# Antibody mutations against 6-carboxy-5,6,7,8-tetrahydropterin synthase

Target, a bacterial 6-carboxy-5,6,7,8-tetrahydropterin synthase: MFRVTVTKSFSAAHALKIGGKCEDLHGHNFKVDVTVEGRKLSPEGLLIDFRDLKKWTVEVLDELDHKYLNELAPFSGDCATSERVARFIFESLAARMKGHAARIAEVTVWESDNARVSYTGETR

Starting antibody Fv: VH: EVKLEESGGGLVQPGRSMKLSCVASGFIVSLYGMNWVRQSPEKGLEWIAQITASFLGSETYYSDSVKGRFTISRDDSKSSVYLQMKNLRSEDMGIYYCTWDGSPGKNWGQGTSVTVSS VL: DVVMTQTPLSLPVSLGDQASISCRSSQSLLLAKGFNLLHWYLQKPGQSPKLLIHRASNRESGVPDRFSGSGSGTDFTLKISRVEAEDLGVYFCSQSLQKPPTFGGGTKLELK

This is the structural model for those sequences.
Amino acid sequence: MFRVTVTKSFSAAHALKIGGKCEDLHGHNFKVDVTVEGRKLSPEGLLIDFRDLKKWTVEVLDELDHKYLNELAPFSGDCATSERVARFIFESLAARMKGHAARIAEVTVWESDNARVSYTGETR
Amino acid sequence: EVKLEESGGGLVQPGRSMKLSCVASGFIVSLYGMNWVRQSPEKGLEWIAQITASFLGSETYYSDSVKGRFTISRDDSKSSVYLQMKNLRSEDMGIYYCTWDGSPGKNWGQGTSVTVSS
Amino acid sequence: DVVMTQTPLSLPVSLGDQASISCRSSQSLLLAKGFNLLHWYLQKPGQSPKLLIHRASNRESGVPDRFSGSGSGTDFTLKISRVEAEDLGVYFCSQSLQKPPTFGGGTKLELK
Repeated sequence: MFRVTVTKSFSAAHALKIGGKCEDLHGHNFKVDVTVEGRKLSPEGLLIDFRDLKKWTVEVLDELDHKYLNELAPFSGDCATSERVARFIFESLAARMKGHAARIAEVTVWESDNARVSYTGETR
Repeated sequence: EVKLEESGGGLVQPGRSMKLSCVASGFIVSLYGMNWVRQSPEKGLEWIAQITASFLGSETYYSDSVKGRFTISRDDSKSSVYLQMKNLRSEDMGIYYCTWDGSPGKNWGQGTSVTVSS
Repeated sequence: DVVMTQTPLSLPVSLGDQASISCRSSQSLLLAKGFNLLHWYLQKPGQSPKLLIHRASNRESGVPDRFSGSGSGTDFTLKISRVEAEDLGVYFCSQSLQKPPTFGGGTKLELK
């Protein structure tokens, strides 16, 4: 099993829950690790073209970059927690990768150097 | 380009049922929440129902005026969101819009008209 | 529910006039310093509402700079510095701080 990871970042604001409501606004530089896995290599010996994976990742992150995340349609006015952001990125990339031999395995979103959330999809 | 297109409106008698449809294109529907908003002369713009993105569990929320009578649902394979309206009342009359679920809702359909009359 | 009150209900103008529309909320719409969850829509005749200003003062892409939003907390204003024919229609404010989201009753901008 091969795994390929690309790292990109974006800057955005989101509000955190206080007492069950999204009240405190915070800005972050989010670091995002996208990992793709698979067993089959291309004739050139590649699991996936890094250029394609980087391009798709940038396209997804551009929807979030320089935004107030809680107001974006994917989050429906709810708290755009790092968990939900990681899921959104994962599912967006999975949809772009339909029909590809490799699959998205994990998305990690870092709120800071010391705090991260990873999402690996539903079971399996 | 994002497009939302409502259908299913028309004339209906009080107490009867009607189902509205919203077909979406230009985006991956499963990644986004959707709303129904109605517009009437008496009450203006009124939020009615919300369904969250499928990756967030497709949770549903309703205004108190329709809770128990209306059901919002989605079928991502058809890029569609629905509003099943039961036990229609005269106060349900108006133009129904589907919108991208967001605050604020950026994209609105053109609307479908619901007339409740005996 | 948060009640949104707009004034005036009808605003007759001549082209080139300045126009000012007020929106007042029954509760503060201030989420954080500089972040008011108050939005403005324009509905032209025969069309659905379109987002014009988000978060009190931020113009949507393609919205002319003759539109400006201001205010904080419970009192908000939309101004049009020079009304053009394409600006005619009904203006709505809305809030997204508390569920359910609610809308003002509208202000019809129309020719004298």

The site centers on the target's Glu71–Asp78 stretch. Heavy-chain loops cover Ala73, Pro74 and Ser76 and reach the helix bearing Arg84, Arg87 and Phe88, while light-chain loops meet Leu25, Tyr68, Glu71 and Asp78. Numbering is sequential along each chain, and each variant is compared with the parent sequence, the best design so far. All structures and binding effects are computed estimates that experiments would have to confirm.

## 1. Light-chain 35

Arginine in place of light-chain Phe35 ranks far lower, with no reliable binding pose. The phenylalanine rests against target Leu25 and Tyr68, a largely nonpolar patch that probably suits a ring better than a charge.

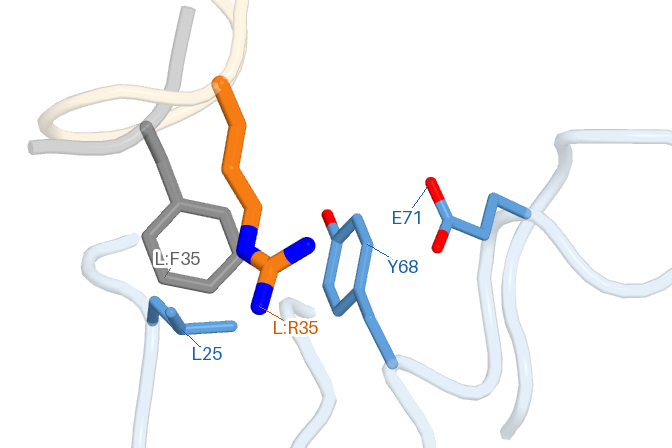
Light-chain Phe35 to arginine near target Leu25, Tyr68 and Glu71, with the old side chain gray, the new one orange and target residues blue. In every panel, a dashed line is a polar contact in that particular model; the text follows the consensus of the predictions, so the two can differ.

## 2. Heavy-chain 32

Histidine in place of heavy-chain Tyr32 ranks about level. It loses the hydrogen bond to target Glu63 but still lies against Ala73 and Pro74, suggesting that the ring's packing matters more than that bond.

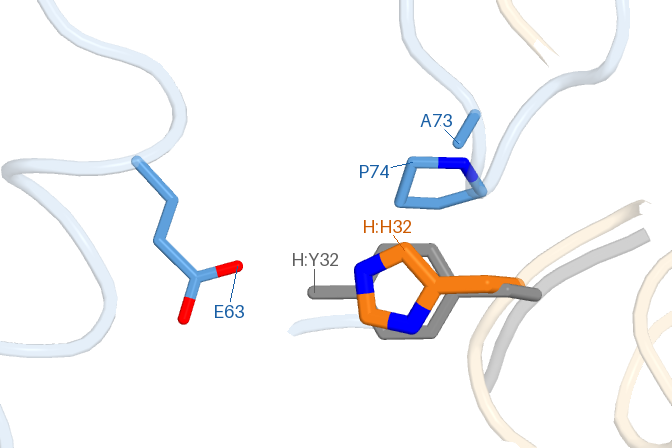
Heavy-chain Tyr32 to histidine near target Glu63, Ala73 and Pro74.

## 3. Heavy-chain 31, 56, 101 and 103

Heavy-chain arginine in place of Leu31, isoleucine in place of Leu56, lysine in place of Asp101 and glycine in place of Ser103 together underperform badly in silico. No dependable pose emerges. In the parent sequence, Leu31 contacts target Phe88, Glu91 and Ser92, Leu56 contacts Arg84, and Asp101 and Ser103 hydrogen-bond to Ser76 and Glu71 respectively. Any of the mutations could be responsible.

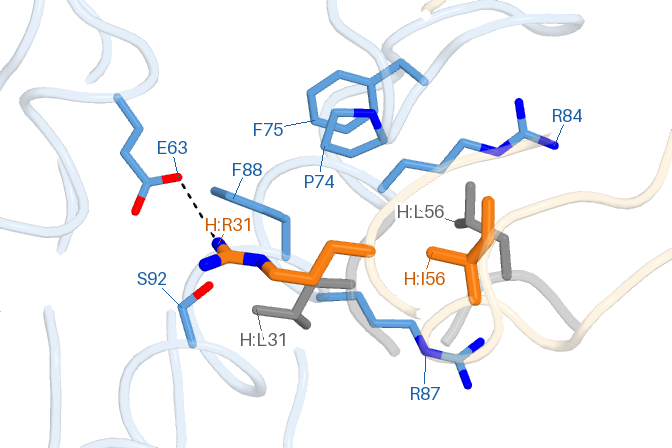
Heavy-chain Leu31 to arginine and Leu56 to isoleucine near target Arg84, Phe88 and Ser92.

## 4. Heavy-chain 55

Leucine in place of heavy-chain Phe55 is far inferior by the score and leaves the pose uncertain. The phenylalanine sits against target Pro74, Arg87 and Phe88, and its backbone hydrogen-bonds to Arg87. Leucine is also hydrophobic, so what it lacks is probably a broad aromatic face.

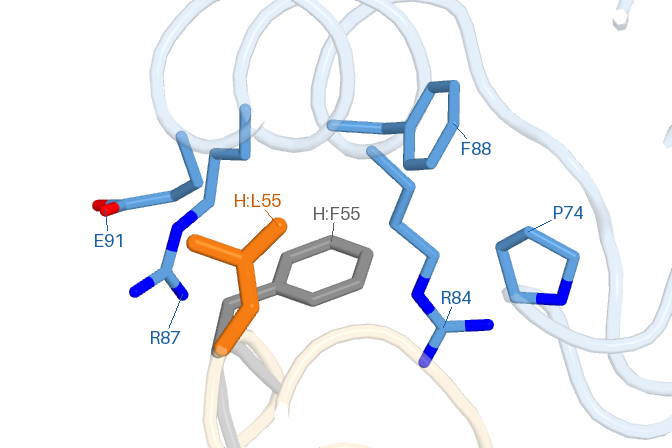
Heavy-chain Phe55 to leucine, overlaid on the parent pose, near target Pro74, Arg87 and Phe88.

## 5. Heavy-chain 33 and 52

With heavy-chain arginine in place of Gly33 and aspartate in place of Thr52, the variant ranks much lower and has no trustworthy pose. Gly33 makes a backbone-to-backbone hydrogen bond with target Ala73, while Thr52 only grazes Ser76. Arginine may crowd that close approach, though its effect cannot be separated from aspartate's.

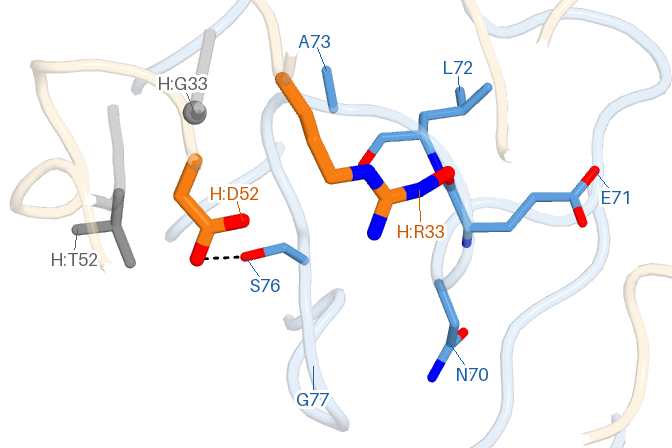
Heavy-chain Gly33 to arginine and Thr52 to aspartate near target Ala73 and Ser76.

## 6. Heavy-chain 32

Leucine in place of heavy-chain Tyr32 underperforms in silico. It merely brushes target Ala73 and loses Pro74 and Glu63, although light-chain His54 gains a hydrogen bond to target Glu71. Since histidine gives up the Glu63 bond without penalty, lost packing is the likelier cause.

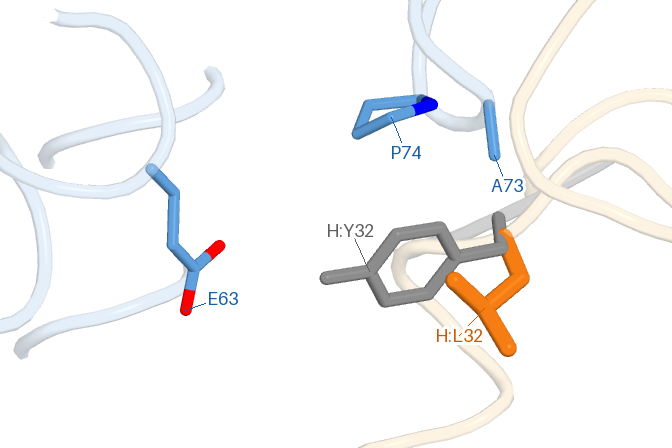
Heavy-chain Tyr32 to leucine near target Glu63, Ala73 and Pro74.

## 7. Heavy-chain 31 and light-chain 31

Threonine in place of heavy-chain Leu31, with methionine in place of light-chain Leu31, ranks far lower. The heavy-chain leucine lies on the target's Phe88 helix and the light-chain leucine on target Tyr68. Without a credible pose, it is unclear which mutation disturbs the fit.

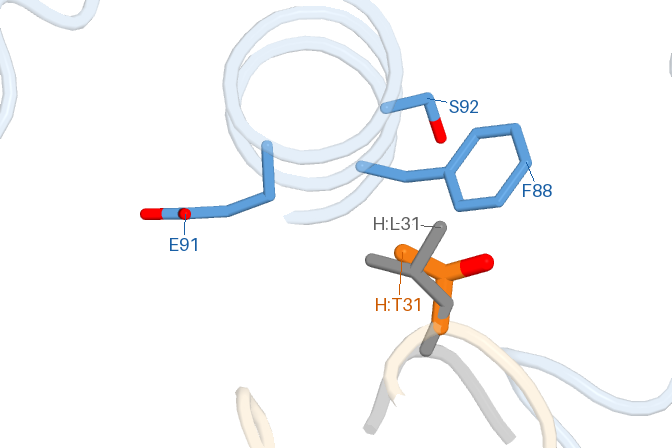
Heavy-chain Leu31 to threonine near target Phe88, Glu91 and Ser92.

## 8. Heavy-chain 101 and light-chain 31

Glutamate in place of heavy-chain Asp101 and arginine in place of light-chain Leu31 leave the ranking essentially unchanged. Glutamate drops the bond to target Ser76 and just reaches Ala73. Arginine trades packing on target Tyr68 for hydrogen bonds to Tyr68 and the Glu23 backbone, and heavy-chain Tyr32 picks up target Phe88. Gains and losses may cancel, and the parent sequence stays.

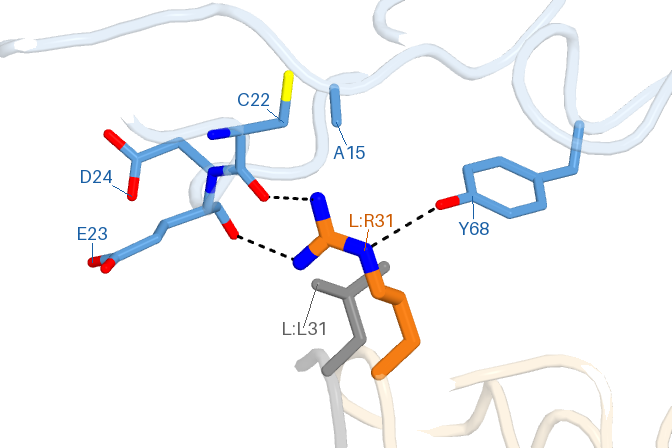
Light-chain Leu31 to arginine near target Glu23 and Tyr68.

## 9. Heavy-chain 31 and light-chain 54

Phenylalanine in place of heavy-chain Leu31 plus asparagine in place of light-chain His54 is much inferior by the score, with no settled pose. A ring may fit poorly where leucine meets target Phe88, Glu91 and Ser92. However, the framework histidine, in faint contact with target Glu71, changes too.

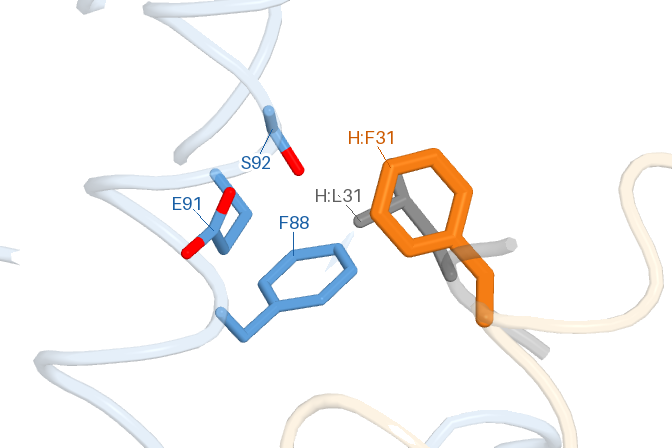
Heavy-chain Leu31 to phenylalanine near target Phe88, Glu91 and Ser92.

## 10. Heavy-chain 101

Glycine in place of heavy-chain Asp101 outperforms the parent sequence in silico and is carried forward. Contact with target Ser76 disappears, glycine only skims Ala73, and light-chain His54 gains a hydrogen bond to target Glu71. These contacts do not readily explain the gain. Glycine may relax the loop or avoid the cost of partly burying a charge.

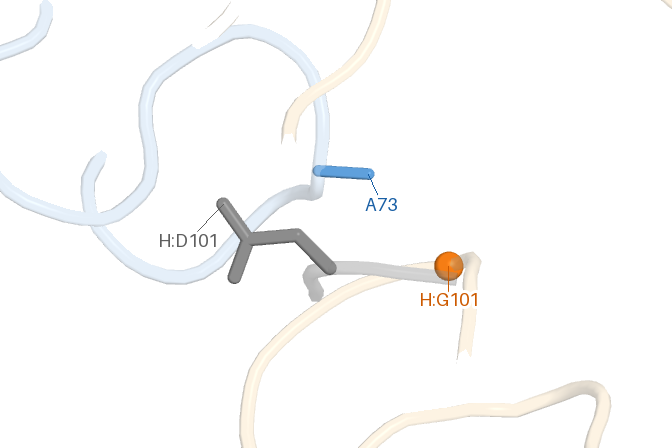
Heavy-chain Asp101 to glycine near target Ala73, with the old binder overlaid on the new pose.

## 11. Heavy-chain 32 and light-chain 32

Leucine in place of both heavy-chain Tyr32 and light-chain Ala32 ranks far lower and yields no reliable pose. The heavy-chain mutation alone has already cost packing on target Ala73 and Pro74 in an earlier parent sequence. The light-chain leucine may add crowding where alanine meets target Leu25.

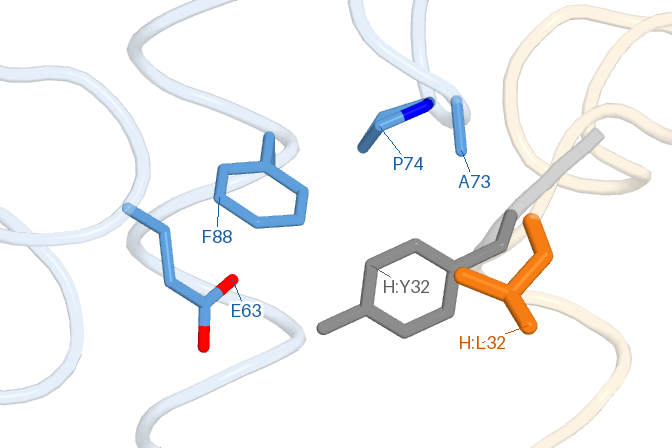
Heavy-chain Tyr32 to leucine near target Glu63, Ala73, Pro74 and Phe88.

## 12. Heavy-chain 56

Lysine in place of heavy-chain Leu56 is inferior by the score. Leucine lies against target Phe75 and Arg84, whereas lysine hydrogen-bonds to the Phe75 backbone and forms a salt bridge with Asp78. Its positive charge also comes close to Arg84, and that repulsion, with the lost packing, plausibly outweighs the new bonds.

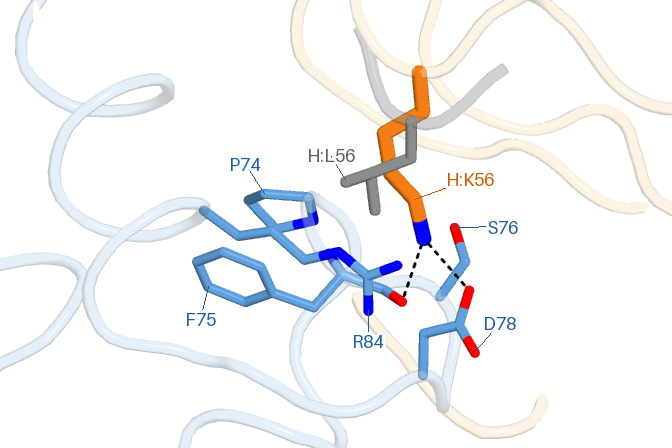
Heavy-chain Leu56 to lysine near target Phe75, Asp78 and Arg84.

## 13. Heavy-chain 31 and 102

Heavy-chain histidine in place of Leu31 and methionine in place of Gly102 underperform severely in silico, leaving the pose unresolved. Histidine puts a polar ring where leucine meets target Phe88, and methionine adds bulk where glycine skirts target Glu71, Leu72 and Ala73. Either could spoil the fit.

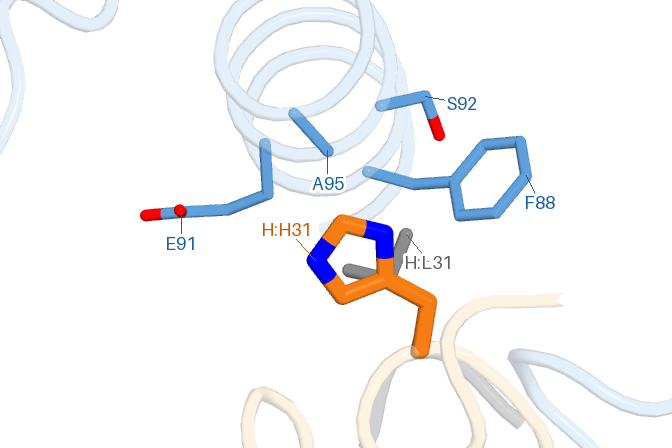
Heavy-chain Leu31 to histidine, overlaid on the parent pose, near target Phe88, Glu91 and Ser92.

## 14. Heavy-chain 55 and light-chain 101

Tryptophan in place of heavy-chain Phe55, with valine in place of light-chain Pro101, ranks higher and becomes the parent sequence. Tryptophan keeps phenylalanine's contacts and adds target Phe75, Arg84 and Glu91, while light-chain His54 loses its bond to target Glu71. Neither proline nor valine holds a steady target contact. The larger ring is thus a plausible source of the gain, though it is not tested alone.

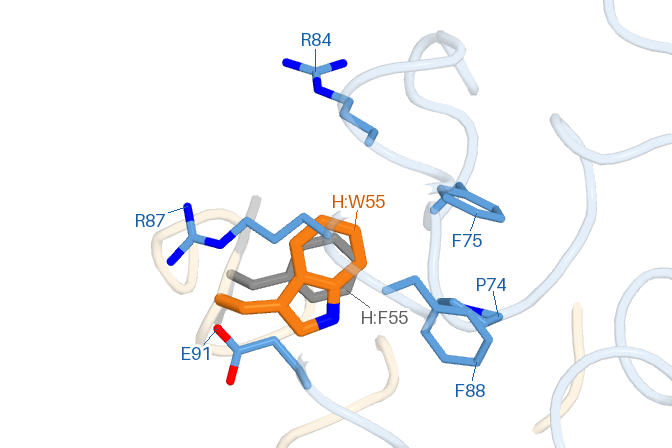
Heavy-chain Phe55 to tryptophan near target Pro74, Phe75, Arg84, Arg87, Phe88 and Glu91.

## 15. Light-chain 97

Isoleucine in place of light-chain Leu97 performs about equally in silico and is not kept. Neither side chain engages the target consistently, which fits the lack of effect.

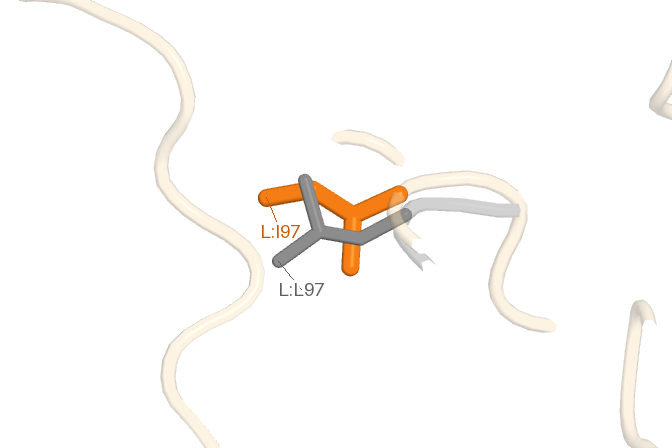
Light-chain Leu97 to isoleucine, with no target residue close enough to draw.

## 16. Heavy-chain 29, 103 and 105 and light-chain 97

This variant has heavy-chain leucine in place of Val29, glycine in place of Ser103 and phenylalanine in place of Gly105, plus arginine in place of light-chain Leu97. It is superior by the score, and all four mutations are carried forward.

Arginine reaches target Glu23, packing against it and forming a salt bridge that leucine cannot make. Heavy-chain positions 29 and 105 still lack steady target contact, and 103 still only grazes Glu71. Nearby, heavy-chain Trp100 gains packing on target Ala73, Gly102 a backbone bond to Glu71, and Pro104 packing on Glu71. Heavy-chain Ile28 and Leu56 lose target Ala95 and Phe75 respectively. The salt bridge and resettled CDR-H3 loop may both help, but no mutation is isolated.

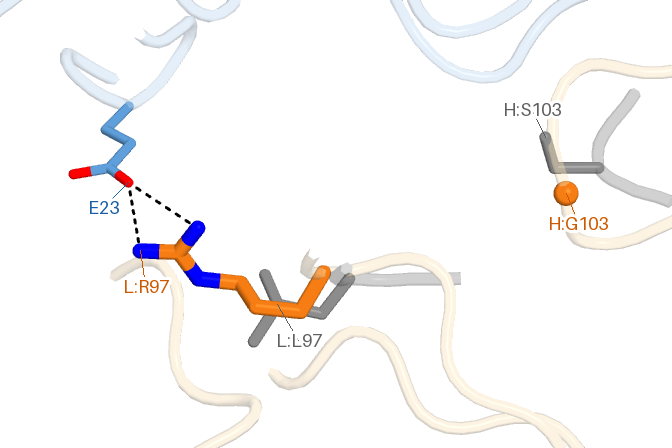
Light-chain Leu97 to arginine and heavy-chain Ser103 to glycine, with target Glu23.

## 17. Heavy-chain 32 and 101 and light-chain 32 and 55

Heavy-chain isoleucine in place of Tyr32 and serine in place of Gly101, with light-chain serine in place of Ala32 and tryptophan in place of Arg55, rank far lower.

Isoleucine keeps target Ala73 and Pro74 but loses Glu63. The heavy-chain serine hydrogen-bonds to target Ser76, while the light-chain serine scarcely reaches Leu25. Tryptophan packs against target Lys67 and Tyr68 but reduces the Glu71 salt bridge to a hydrogen bond. Among other shifts, heavy-chain Trp55 loses target Glu91 and light-chain Arg97 loses its packing on Glu23. The lost charge pairing may matter, but the effects cannot be separated.

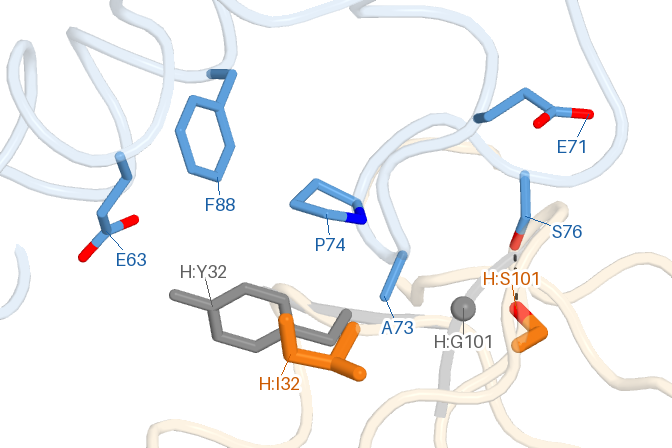
Heavy-chain Tyr32 to isoleucine and Gly101 to serine near target Glu63, Ala73, Pro74 and Ser76.

## The best design

Variant 16 ranks far higher than the starting antibody and has a confidently predicted interface. It carries heavy-chain Leu29, Trp55, Gly101, Gly103 and Phe105, and light-chain Arg97 and Val101.

Its sequence: VH: EVKLEESGGGLVQPGRSMKLSCVASGFILSLYGMNWVRQSPEKGLEWIAQITASWLGSETYYSDSVKGRFTISRDDSKSSVYLQMKNLRSEDMGIYYCTWGGGPFKNWGQGTSVTVSS VL: DVVMTQTPLSLPVSLGDQASISCRSSQSLLLAKGFNLLHWYLQKPGQSPKLLIHRASNRESGVPDRFSGSGSGTDFTLKISRVEAEDLGVYFCSQSRQKPVTFGGGTKLELK

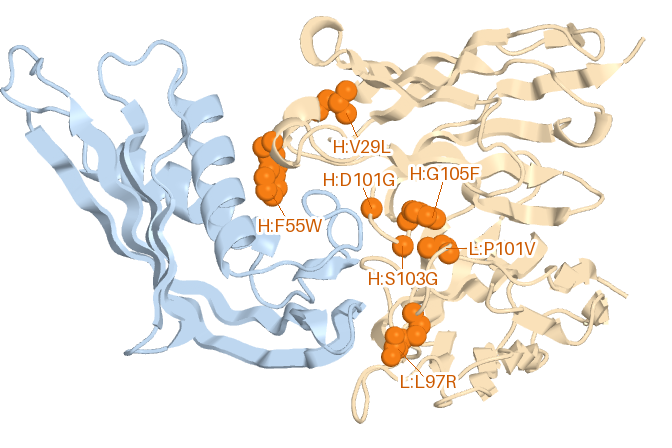
The final complex, with the target pale blue, the antibody pale orange and side chains that differ from the start as orange spheres.

## What this target wants

On the heavy chain, the predictions favor a large aromatic at 55 against target Pro74, Arg87 and Phe88, a ring at 32 over Ala73 and Pro74, and leucine at 56 beside Arg84. Glycine is preferred to aspartate at 101. The best design also keeps Gly33 and Gly102, which bond to the target backbone, and Leu31. Every variant replacing one of these three ranks far lower, though always with other mutations present.

On the light chain, the predictions favor Phe35 against target Leu25 and Tyr68, flanked by small Ala32 and nonpolar Leu37. Arginines at 55 and 97 complement target Glu71 and Glu23, although neither is tested alone.

The models argue against leucine at heavy-chain 32 or 55, lysine beside target Arg84, and arginine at light-chain 35. Extra hydrogen bonds or salt bridges do not reliably improve predicted binding when they come at the expense of packing.